# Antibody Fv variants against UPF0145 protein Memar_1285

Target, Memar_1285 from Methanoculleus marisnigri: MILTTTEEVPGYAVGEVLGVVSGNTVRAKNVGRDITAGLKSLVGGELEEYTAMLADARTEAYNRMANAARDLGADAVVNVRFATSQTMAAAAELLAYGTAVKLVPRK

Starting Fv: VH: QVQLVQSGAEVKKPGASVKVSCKASGYTFTSHINHWVRQAPGQGLEWMGRISLSYSVTKYAPRLQDRVTMTRDTSTSTVYMELSSLRSEDTAVYYCARELGDDGFYWGQGTTVTVSS VL: DVVMTQSPLSLPVTLGQPASISCKSSQSSDPPYVLIDINWFQQRPGQSPRRLIYWIKYRDSGVPDRFSGSGSGTDFTLKISRVEAEDVGVYYCMQRDHRADTFGQGTRLEIK

Predicted complex (target, then binder):
């Protein structure tokens, strides 16, 4: 699956817009801890663990968006964007979204 | 718990067609992809195609695209694979598999199709 | 058309020792390909296949942590840190492309 933040794919034209696709994940921060106190106590190794958790969350959101595009029969997702929000005091959402398209090769 | 139950074994003659069914239970029949995969005796897995259960969008292996058709019936939670113009090389176990993304990947028990004169 | 090439095709392993299975994809000349989705499957004798790994490195629910996946570019690896008797079977990699999915030819793991 071709995934890009640009609206065009070099060498191709958009042949059909199939729709907007998205994928998300919701992660609890510091489960069983006060989030504010947990963030203030983080040091080198603990920050690396949070970095790995966030990388996994991006991978999940990204792949879920790509799977939604596969369901539509897309060749690519263009205009890929990421958004984050805090939905609750102990949780955050990571969203990936874009436009699922079919591509036609340019000569 | 997701379960996939396939139709029973079949014996066919060359030139005939076969239609294998696969019924799912234990979840809602939407937003998933169904794969068909076959395995000839003593051979590896061969991907035949997939169908999107929400949109009925199909993709077929190029070697089979002229002979294979995949359909679904959402009211019965059932998918079908039909292979036409059967040859002896089509003798295999035919598996359905249901992909739920990162929520799982489930296989049916397999359906033996034997093509002999 | 992506071809998945596994090595070795036969892998005899001493019980309790590590095992490593390689899977190499043919690269498409069509740029850009950004998402590589590699799954690994196990087929025990007389059984249907079972997914072990998805998205290159993530274990499915119920898969023991002695199984791990890794790789990038065209080269992907399934590792078993300590082979157990129940690990006997054939292992397949599968790539998922927007056009078609393809399996590797399989690696037969046996206890020697």
């Amino acid at each position: 699956m071709i995934l890009t933040t640009t609206e065009e794919v070099p060498g191709y034209a958009v042949g059909e817009v199939l729709g907007v696709v998205s994928g998300n994940t919701v992660r609890a921060k510091n489960v069983g801890r006060d989030i504010t106190a947990g963030l203030k106590s983080l040091v080198g190794g603990e920050l690396e663990e949070y970095t790995a958790m966030l990388a996994d969350a991006r991978t999940e959101a990204y792949n879920r968006m790509a799977n939604a595009a596969r369901d539509l029969g897309a060749d690519a997702v263009v205009n890929v964007r990421f958004a984050t929000s805090q939905t609750m005091a102990a949780a955050a959402e990571l969203l990936a979204y874009g436009t699922a398209v079919k591509l036609v090769p340019r000569k | 718990q997701v379960q996939l139950v396939q139709s029973g074994a079949e014996v066919k003659k060359p030139g005939a067609s076969v239609k294998v069914s696969c019924k799912a239970s234990g979840y809602t029949f939407t937003s998933h992809i169904n794969h068909w995969v076959r395995q000839a005796p003593g051979q590896g897995l061969e991907w035949m195609g997939r169908i999107s259960l929400s949109y009925s969008v199909t993709k077929y292996a190029p070697r089979l695209q002229d002979r294979v058709t995949m359909t679904r019936d959402t009211s019965t939670s059932t998918v079908y694979m039909e292979l036409s113009s059967l040859r002896s090389e089509d003798t295999a176990v035919y598996y359905c598999a249901r992909e739920l993304g990162d929520d799982g990947f489930y296989w049916g028990q397999g359906t033996t199709v034997t093509v002999s004169s | 058309d992506v071809v998945m090439t596994q090595s070795p095709l036969s892998l005899p392993v001493t019980l309790g020792q590590p095992a490593s299975i390689s899977c190499k994809s043919s690269q498409s000349s069509d740029p850009p390909y950004v998402l590589i989705d590699i799954n690994w499957f196990q087929q025990r004798p007389g059984q249907s296949p079972r997914r072990l790994i998805y998205w290159i490195k993530y274990r499915d629910s119920g898969v023991p942590d002695r199984f791990s996946g890794s790789g990038s570019g065209t080269d992907f690896t399934l590792k078993i840190s300590r082979v157990e008797a129940e690990d006997v079977g054939v292992y397949y990699c599968m790539q998922r492309d927007h056009r078609a999915d393809t399996f590797g030819q399989g690696t037969r793991l046996e206890i020697k």

The site centered on the target's helix from Asp56 to Leu72, with nearby Asp75 and the N-terminal residues. Binder residues carry H: (heavy chain) or L: (light chain), numbered sequentially along each chain; target residues have no prefix. All structures and outcomes here were predicted by a model, not measured, and real binding may differ.

## 1. L:His98→Lys

In CDR-L3, L:His98 rested against Met1 and Asp75. The calculation strongly disfavored lysine and could not place the binder reliably. A flexible cation may be a poor substitute for the ring's packing, even beside an aspartate.

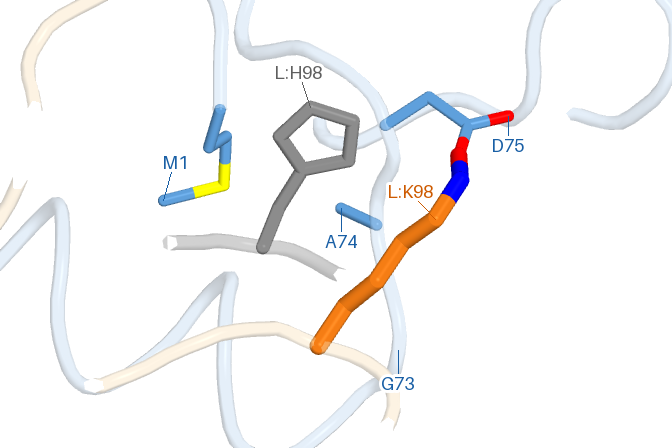
L:His98→Lys near Met1, Gly73, Ala74 and Asp75, with the old side chain gray, the new one orange and target residues blue. Throughout, dashed lines are the polar contacts of just the one model drawn; the text follows the consensus of the predictions, so the two can differ.

## 2. L:Trp55→Ser + L:Arg96→Gly + L:Asp101→Glu

L:Trp55 lay against Glu60 and Asn63, L:Arg96 touched the like-charged Arg70, and L:Asp101 formed a salt bridge with that arginine. This candidate was heavily disfavored, with no dependable binding pose. Removing large side chains probably cost packing, although no single mutation could be blamed.

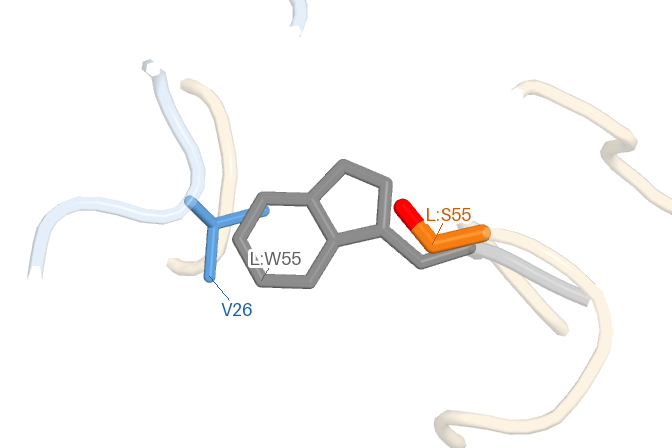
L:Trp55→Ser with Val26, the old binder superimposed on the new pose.

## 3. H:Asp102→Glu

H:Asp102, in CDR-H3, paired with Arg64 while sitting near the acidic Glu60. The calculation had no clear preference, so aspartate stayed. Glutamate kept the salt bridge and avoided Glu60. Elsewhere H:Lys59 paired with Asp75 but H:Ile33 left Asp71, so gains and losses may have canceled.

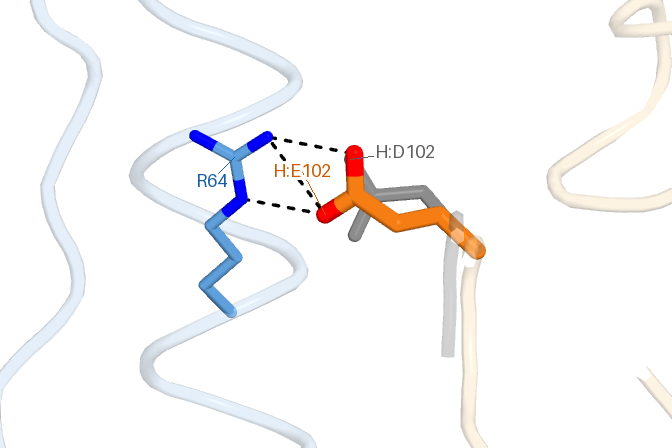
H:Asp102→Glu beside Arg64.

## 4. L:Lys57→Asn

L:Lys57 of CDR-L2 only grazed Asp56. Asparagine was disfavored, and the binder's placement became uncertain. So faint a contact hardly explains this, though the lysine may have supplied longer-range attraction to the acidic end of the helix.

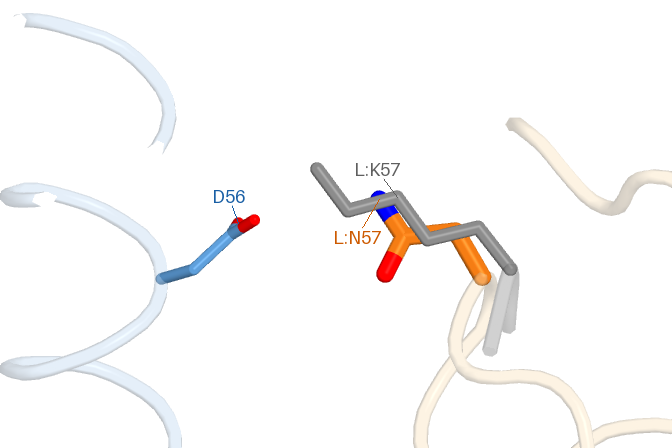
L:Lys57→Asn with Asp56.

## 5. H:His32→Gly

H:His32, in CDR-H1, had no consistent contact with the target. Glycine was favored by the calculation, making this the best design so far. It merely brushed Asp71, but H:Val57 reached Gly73, H:Lys59 paired with Asp75 and L:Tyr58 met Glu60, while H:Tyr55 left Asp71. The benefit was probably indirect, with a smaller, more flexible residue letting the loops settle differently.

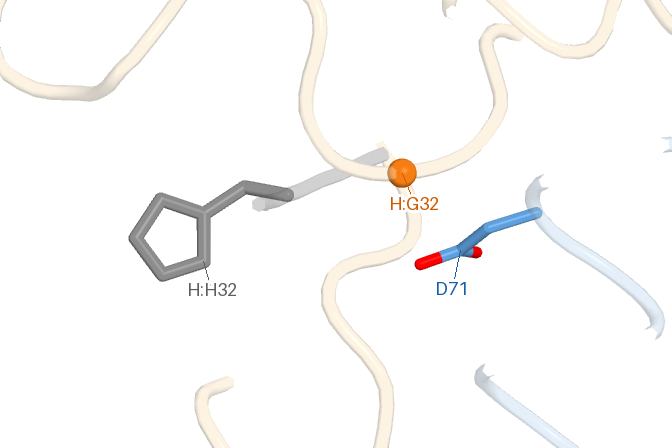
H:His32→Gly near Asp71.

## 6. L:Pro31→Ile

L:Pro31 in CDR-L1 lacked a regular target partner. The mutation was neither favored nor disfavored, and proline was retained. Isoleucine skimmed Ile2, Val9 and Pro10, perhaps burying too little surface to matter. New hydrogen bonds from CDR-H2 came alongside lost packing between L:Tyr33 and Ile2.

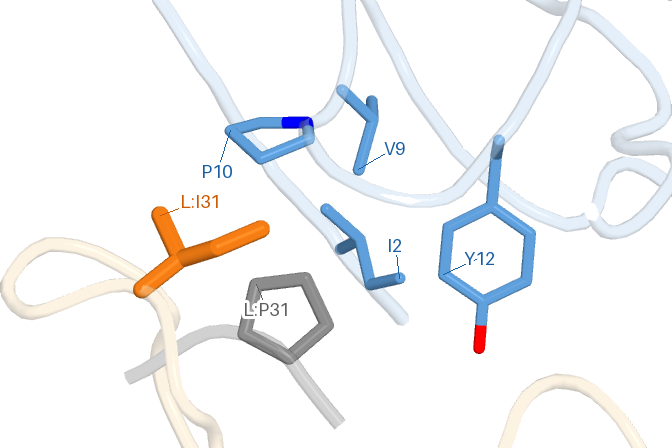
L:Pro31→Ile with Ile2, Val9, Pro10 and Tyr12.

## 7. H:Asp102→Glu

This mutation was repeated with H:Gly32 present, where the aspartate still bridged to Arg64. The calculation favored it, and it joined the best design so far. The longer side chain packed against Arg64 as well as pairing with its charge, while L:Tyr58 hydrogen-bonded to Glu60 and H:Ser52 to the Gly73 backbone. Given candidate 3, the extra reach apparently helped only in the arrangement that H:Gly32 allowed.

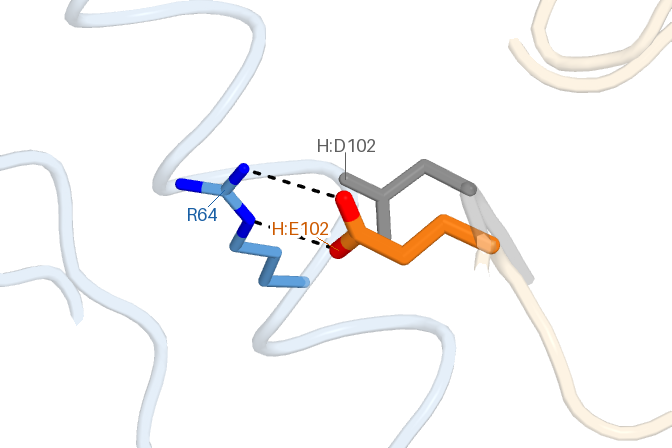
H:Asp102→Glu and the target's Arg64.

## 8. H:Val57→Thr + H:Glu102→Asp + L:Tyr58→Asn

H:Val57 touched Gly73, H:Glu102 packed and paired with Arg64, and L:Tyr58 packed against and hydrogen-bonded to Glu60. The combination was strongly disfavored and gave no trustworthy pose. Undoing candidate 7 likely contributed, but candidate 5 had tolerated that aspartate, so the other mutations probably mattered too.

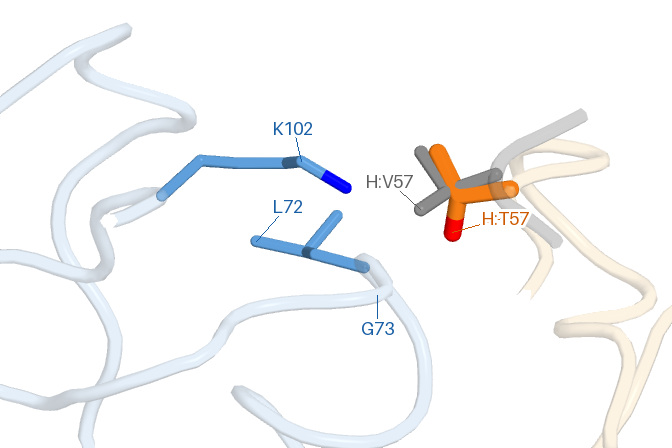
H:Val57→Thr with Leu72, Gly73 and Lys102.

## 9. L:Pro32→Ile

L:Pro32 of CDR-L1 made no lasting target contact. The calculation disfavored its replacement, even though isoleucine nestled against Ile2, Val9, Pro10 and Tyr12. The contacts do not explain the result; proline's rigidity may have held the loop in a useful shape.

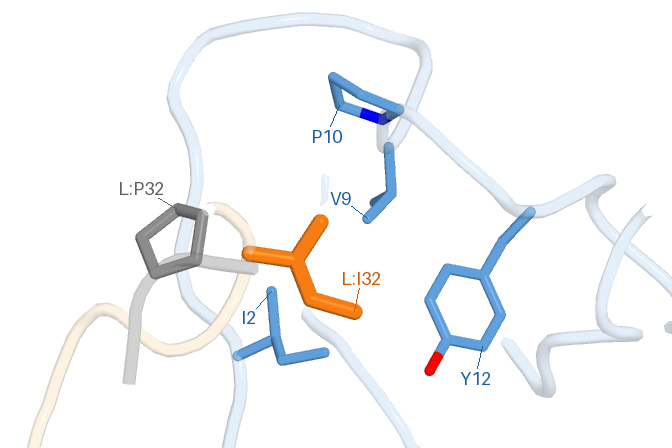
L:Pro32→Ile near Ile2, Val9, Pro10 and Tyr12.

## 10. H:Ser52→Asn + L:Pro31→Ser + L:Asp101→Gln

H:Ser52 hydrogen-bonded to the backbone of Asp71 and Gly73, L:Pro31 had no stable partner, and L:Asp101 paired with Arg70. Together the mutations were sharply disfavored, leaving the pose unresolved. Neutralizing a partner of Arg70 and crowding the serine's site are both plausible causes.

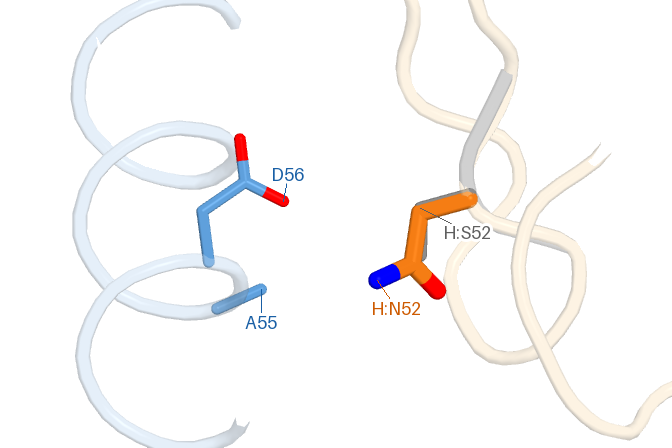
H:Ser52→Asn with Ala55 and Asp56, the old binder overlaid on the new pose.

## 11. H:Glu99→Tyr

In CDR-H3, H:Glu99 lay against Arg70 and formed a salt bridge with it, close to the like-charged Asp71. Tyrosine was disfavored by a wide margin, and no convincing complex emerged. This single mutation suggests that the position needs a negative charge, lacks room for a ring, or both.

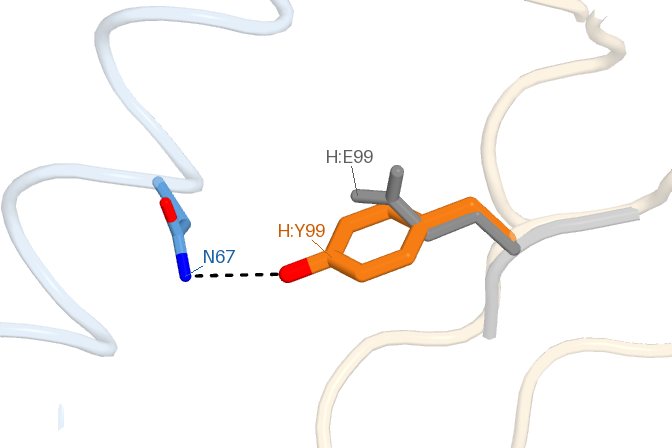
H:Glu99→Tyr with Asn67, the old binder superimposed on the new pose.

## 12. H:Arg50→Asp + H:Val57→Thr + L:Tyr58→Asn

H:Arg50 pressed against Arg70 despite their shared charge, H:Val57 touched Gly73, and L:Tyr58 engaged Glu60. The calculation disfavored the set. H:Thr57 hydrogen-bonded to the Leu72 backbone, but H:Asp50 and L:Asn58 found no steady partners, and Arg64 lost packing from H:Glu102 and L:Trp55. Those losses may have outweighed any relief of repulsion.

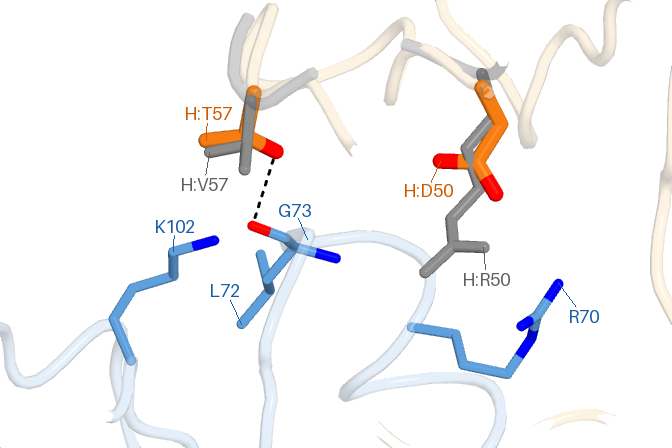
H:Val57→Thr and H:Arg50→Asp with Arg70, Leu72, Gly73 and Lys102.

## 13. H:Ser54→Val + H:Tyr55→Asn + L:Tyr58→Lys

In CDR-H2, H:Ser54 lightly touched Asp71 and Leu72, and H:Tyr55 leaned on Leu72; L:Tyr58 packed against and hydrogen-bonded to Glu60. Favored by the calculation, this candidate became the best design so far. H:Val54 took over the packing on Leu72, H:Asn55 hydrogen-bonded to that residue's backbone, and L:Lys58 only grazed Glu60. Elsewhere, L:His98 gained a hydrogen bond to Tyr12. A nonpolar group beside an amide may suit a helix end that exposes both leucine and backbone, but the contributions were not separated.

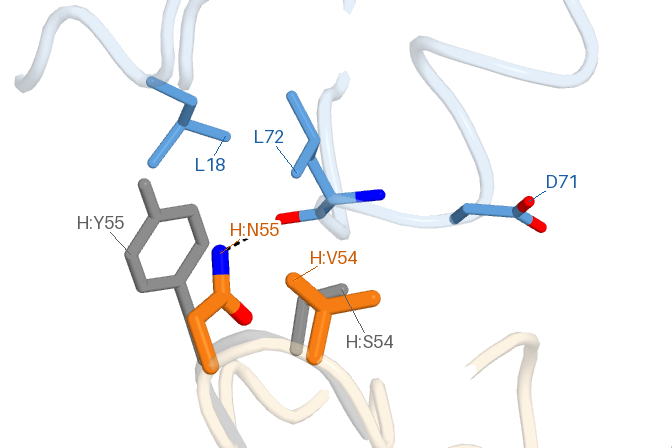
H:Tyr55→Asn and H:Ser54→Val with Leu18, Asp71 and Leu72.

## 14. L:Arg96→Glu

L:Arg96 of CDR-L3 held its positive charge against Arg70. The calculation was indifferent to the reversal, which was not kept. Glutamate preserved the packing and added a salt bridge, while L:Pro31 replaced L:Tyr33 against Ile2 and Val9. Already paired with H:Glu99 and L:Asp101, Arg70 may have had little to gain from another acid.

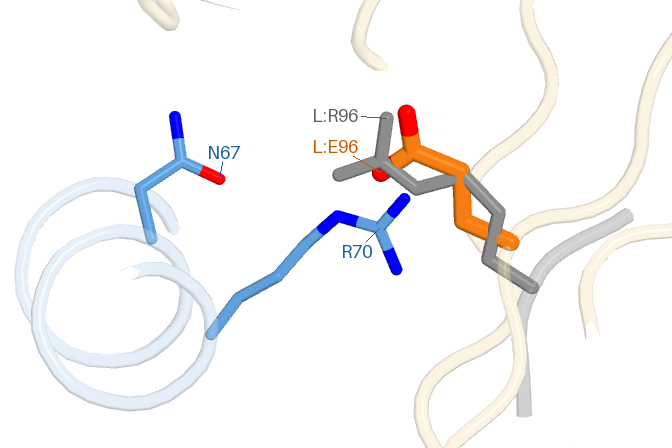
L:Arg96→Glu beside Asn67 and Arg70.

## 15. H:Val57→Ile

H:Val57 in CDR-H2 sat against Gly73 and Lys102. Isoleucine came out about level, so valine remained. The larger side chain also reached Leu18, but CDR-L1 traded some contacts for others and lost its backbone hydrogen bond to Met1, possibly offsetting the gain.

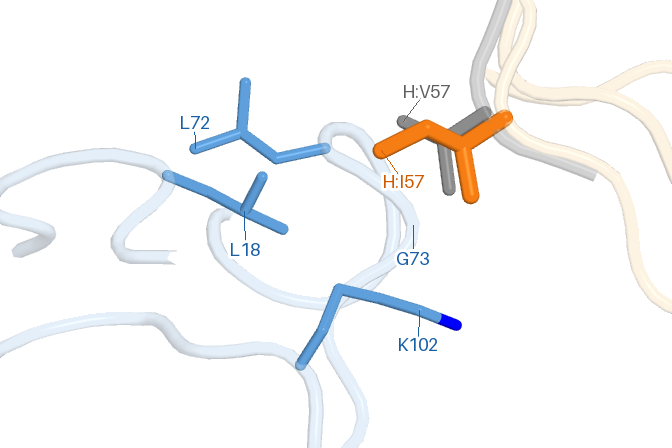
H:Val57→Ile with Leu18, Leu72, Gly73 and Lys102.

## 16. H:Ser52→Trp + H:Val57→Gln + L:Leu35→Ile

H:Ser52 hydrogen-bonded to the Asp71 backbone, and H:Val57 touched Gly73 and Lys102. L:Leu35 packed against Leu3 and Tyr62 and shared a backbone hydrogen bond with Met1. This candidate was disfavored by the calculation. H:Trp52 bonded to the Arg70 backbone and H:Gln57 to Gly73 and Lys102, while L:Ile35 kept the packing but lost the Met1 bond. H:Val54 and H:Asn55 lost their interactions with Leu72, suggesting that added bulk displaced CDR-H2.

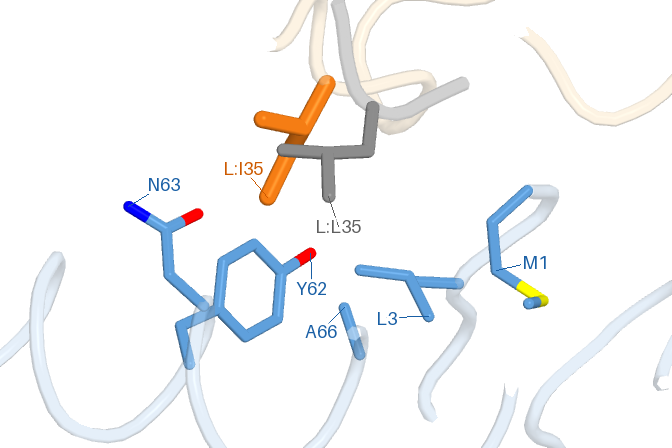
L:Leu35→Ile with Met1, Leu3, Tyr62, Asn63 and Ala66.

## The best design and what the target wants

Candidate 13 was the best overall: VH: QVQLVQSGAEVKKPGASVKVSCKASGYTFTSGINHWVRQAPGQGLEWMGRISLVNSVTKYAPRLQDRVTMTRDTSTSTVYMELSSLRSEDTAVYYCARELGEDGFYWGQGTTVTVSS VL: DVVMTQSPLSLPVTLGQPASISCKSSQSSDPPYVLIDINWFQQRPGQSPRRLIYWIKKRDSGVPDRFSGSGSGTDFTLKISRVEAEDVGVYYCMQRDHRADTFGQGTRLEIK

It carried H:His32→Gly + H:Ser54→Val + H:Tyr55→Asn + H:Asp102→Glu + L:Tyr58→Lys. The calculation strongly favored it over the start, with moderate confidence in the interface.

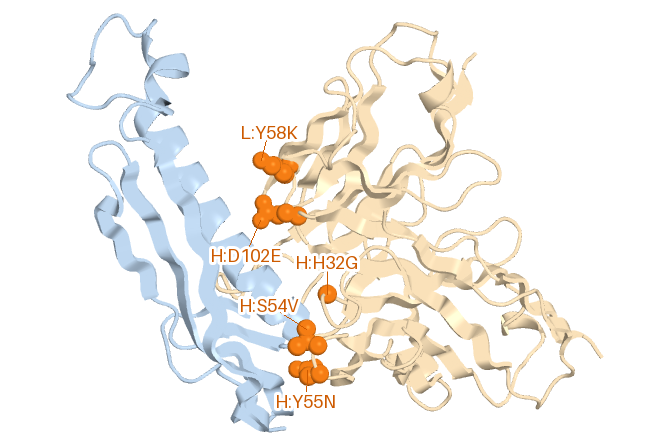
The final complex, with the target pale blue, the binder pale orange and side chains that differ from the start as orange spheres.

The predictions favored acids facing the helix's arginines: H:Glu99 and L:Asp101 at Arg70, and H:Glu102 at Arg64, where the longer acid helped once H:Gly32 was present. At the helix end, they favored a compact CDR-H2, with H:Ser52 and H:Asn55 bonding to backbone, H:Val54 and H:Val57 supplying nonpolar packing, and H:Lys59 pairing with Asp75. In the preferred light chain, aromatic L:Trp55 covered the helix, while L:Tyr33, L:Leu35 and L:His98 met the N-terminal region through packing and hydrogen bonds.

The predictions argued against tyrosine in place of H:Glu99, lysine for L:His98, asparagine for L:Lys57 and isoleucine for L:Pro32, and against the combinations that enlarged H:Ser52 or altered L:Asp101. Extra hydrophobic contact or another salt bridge was not in itself enough to be favored.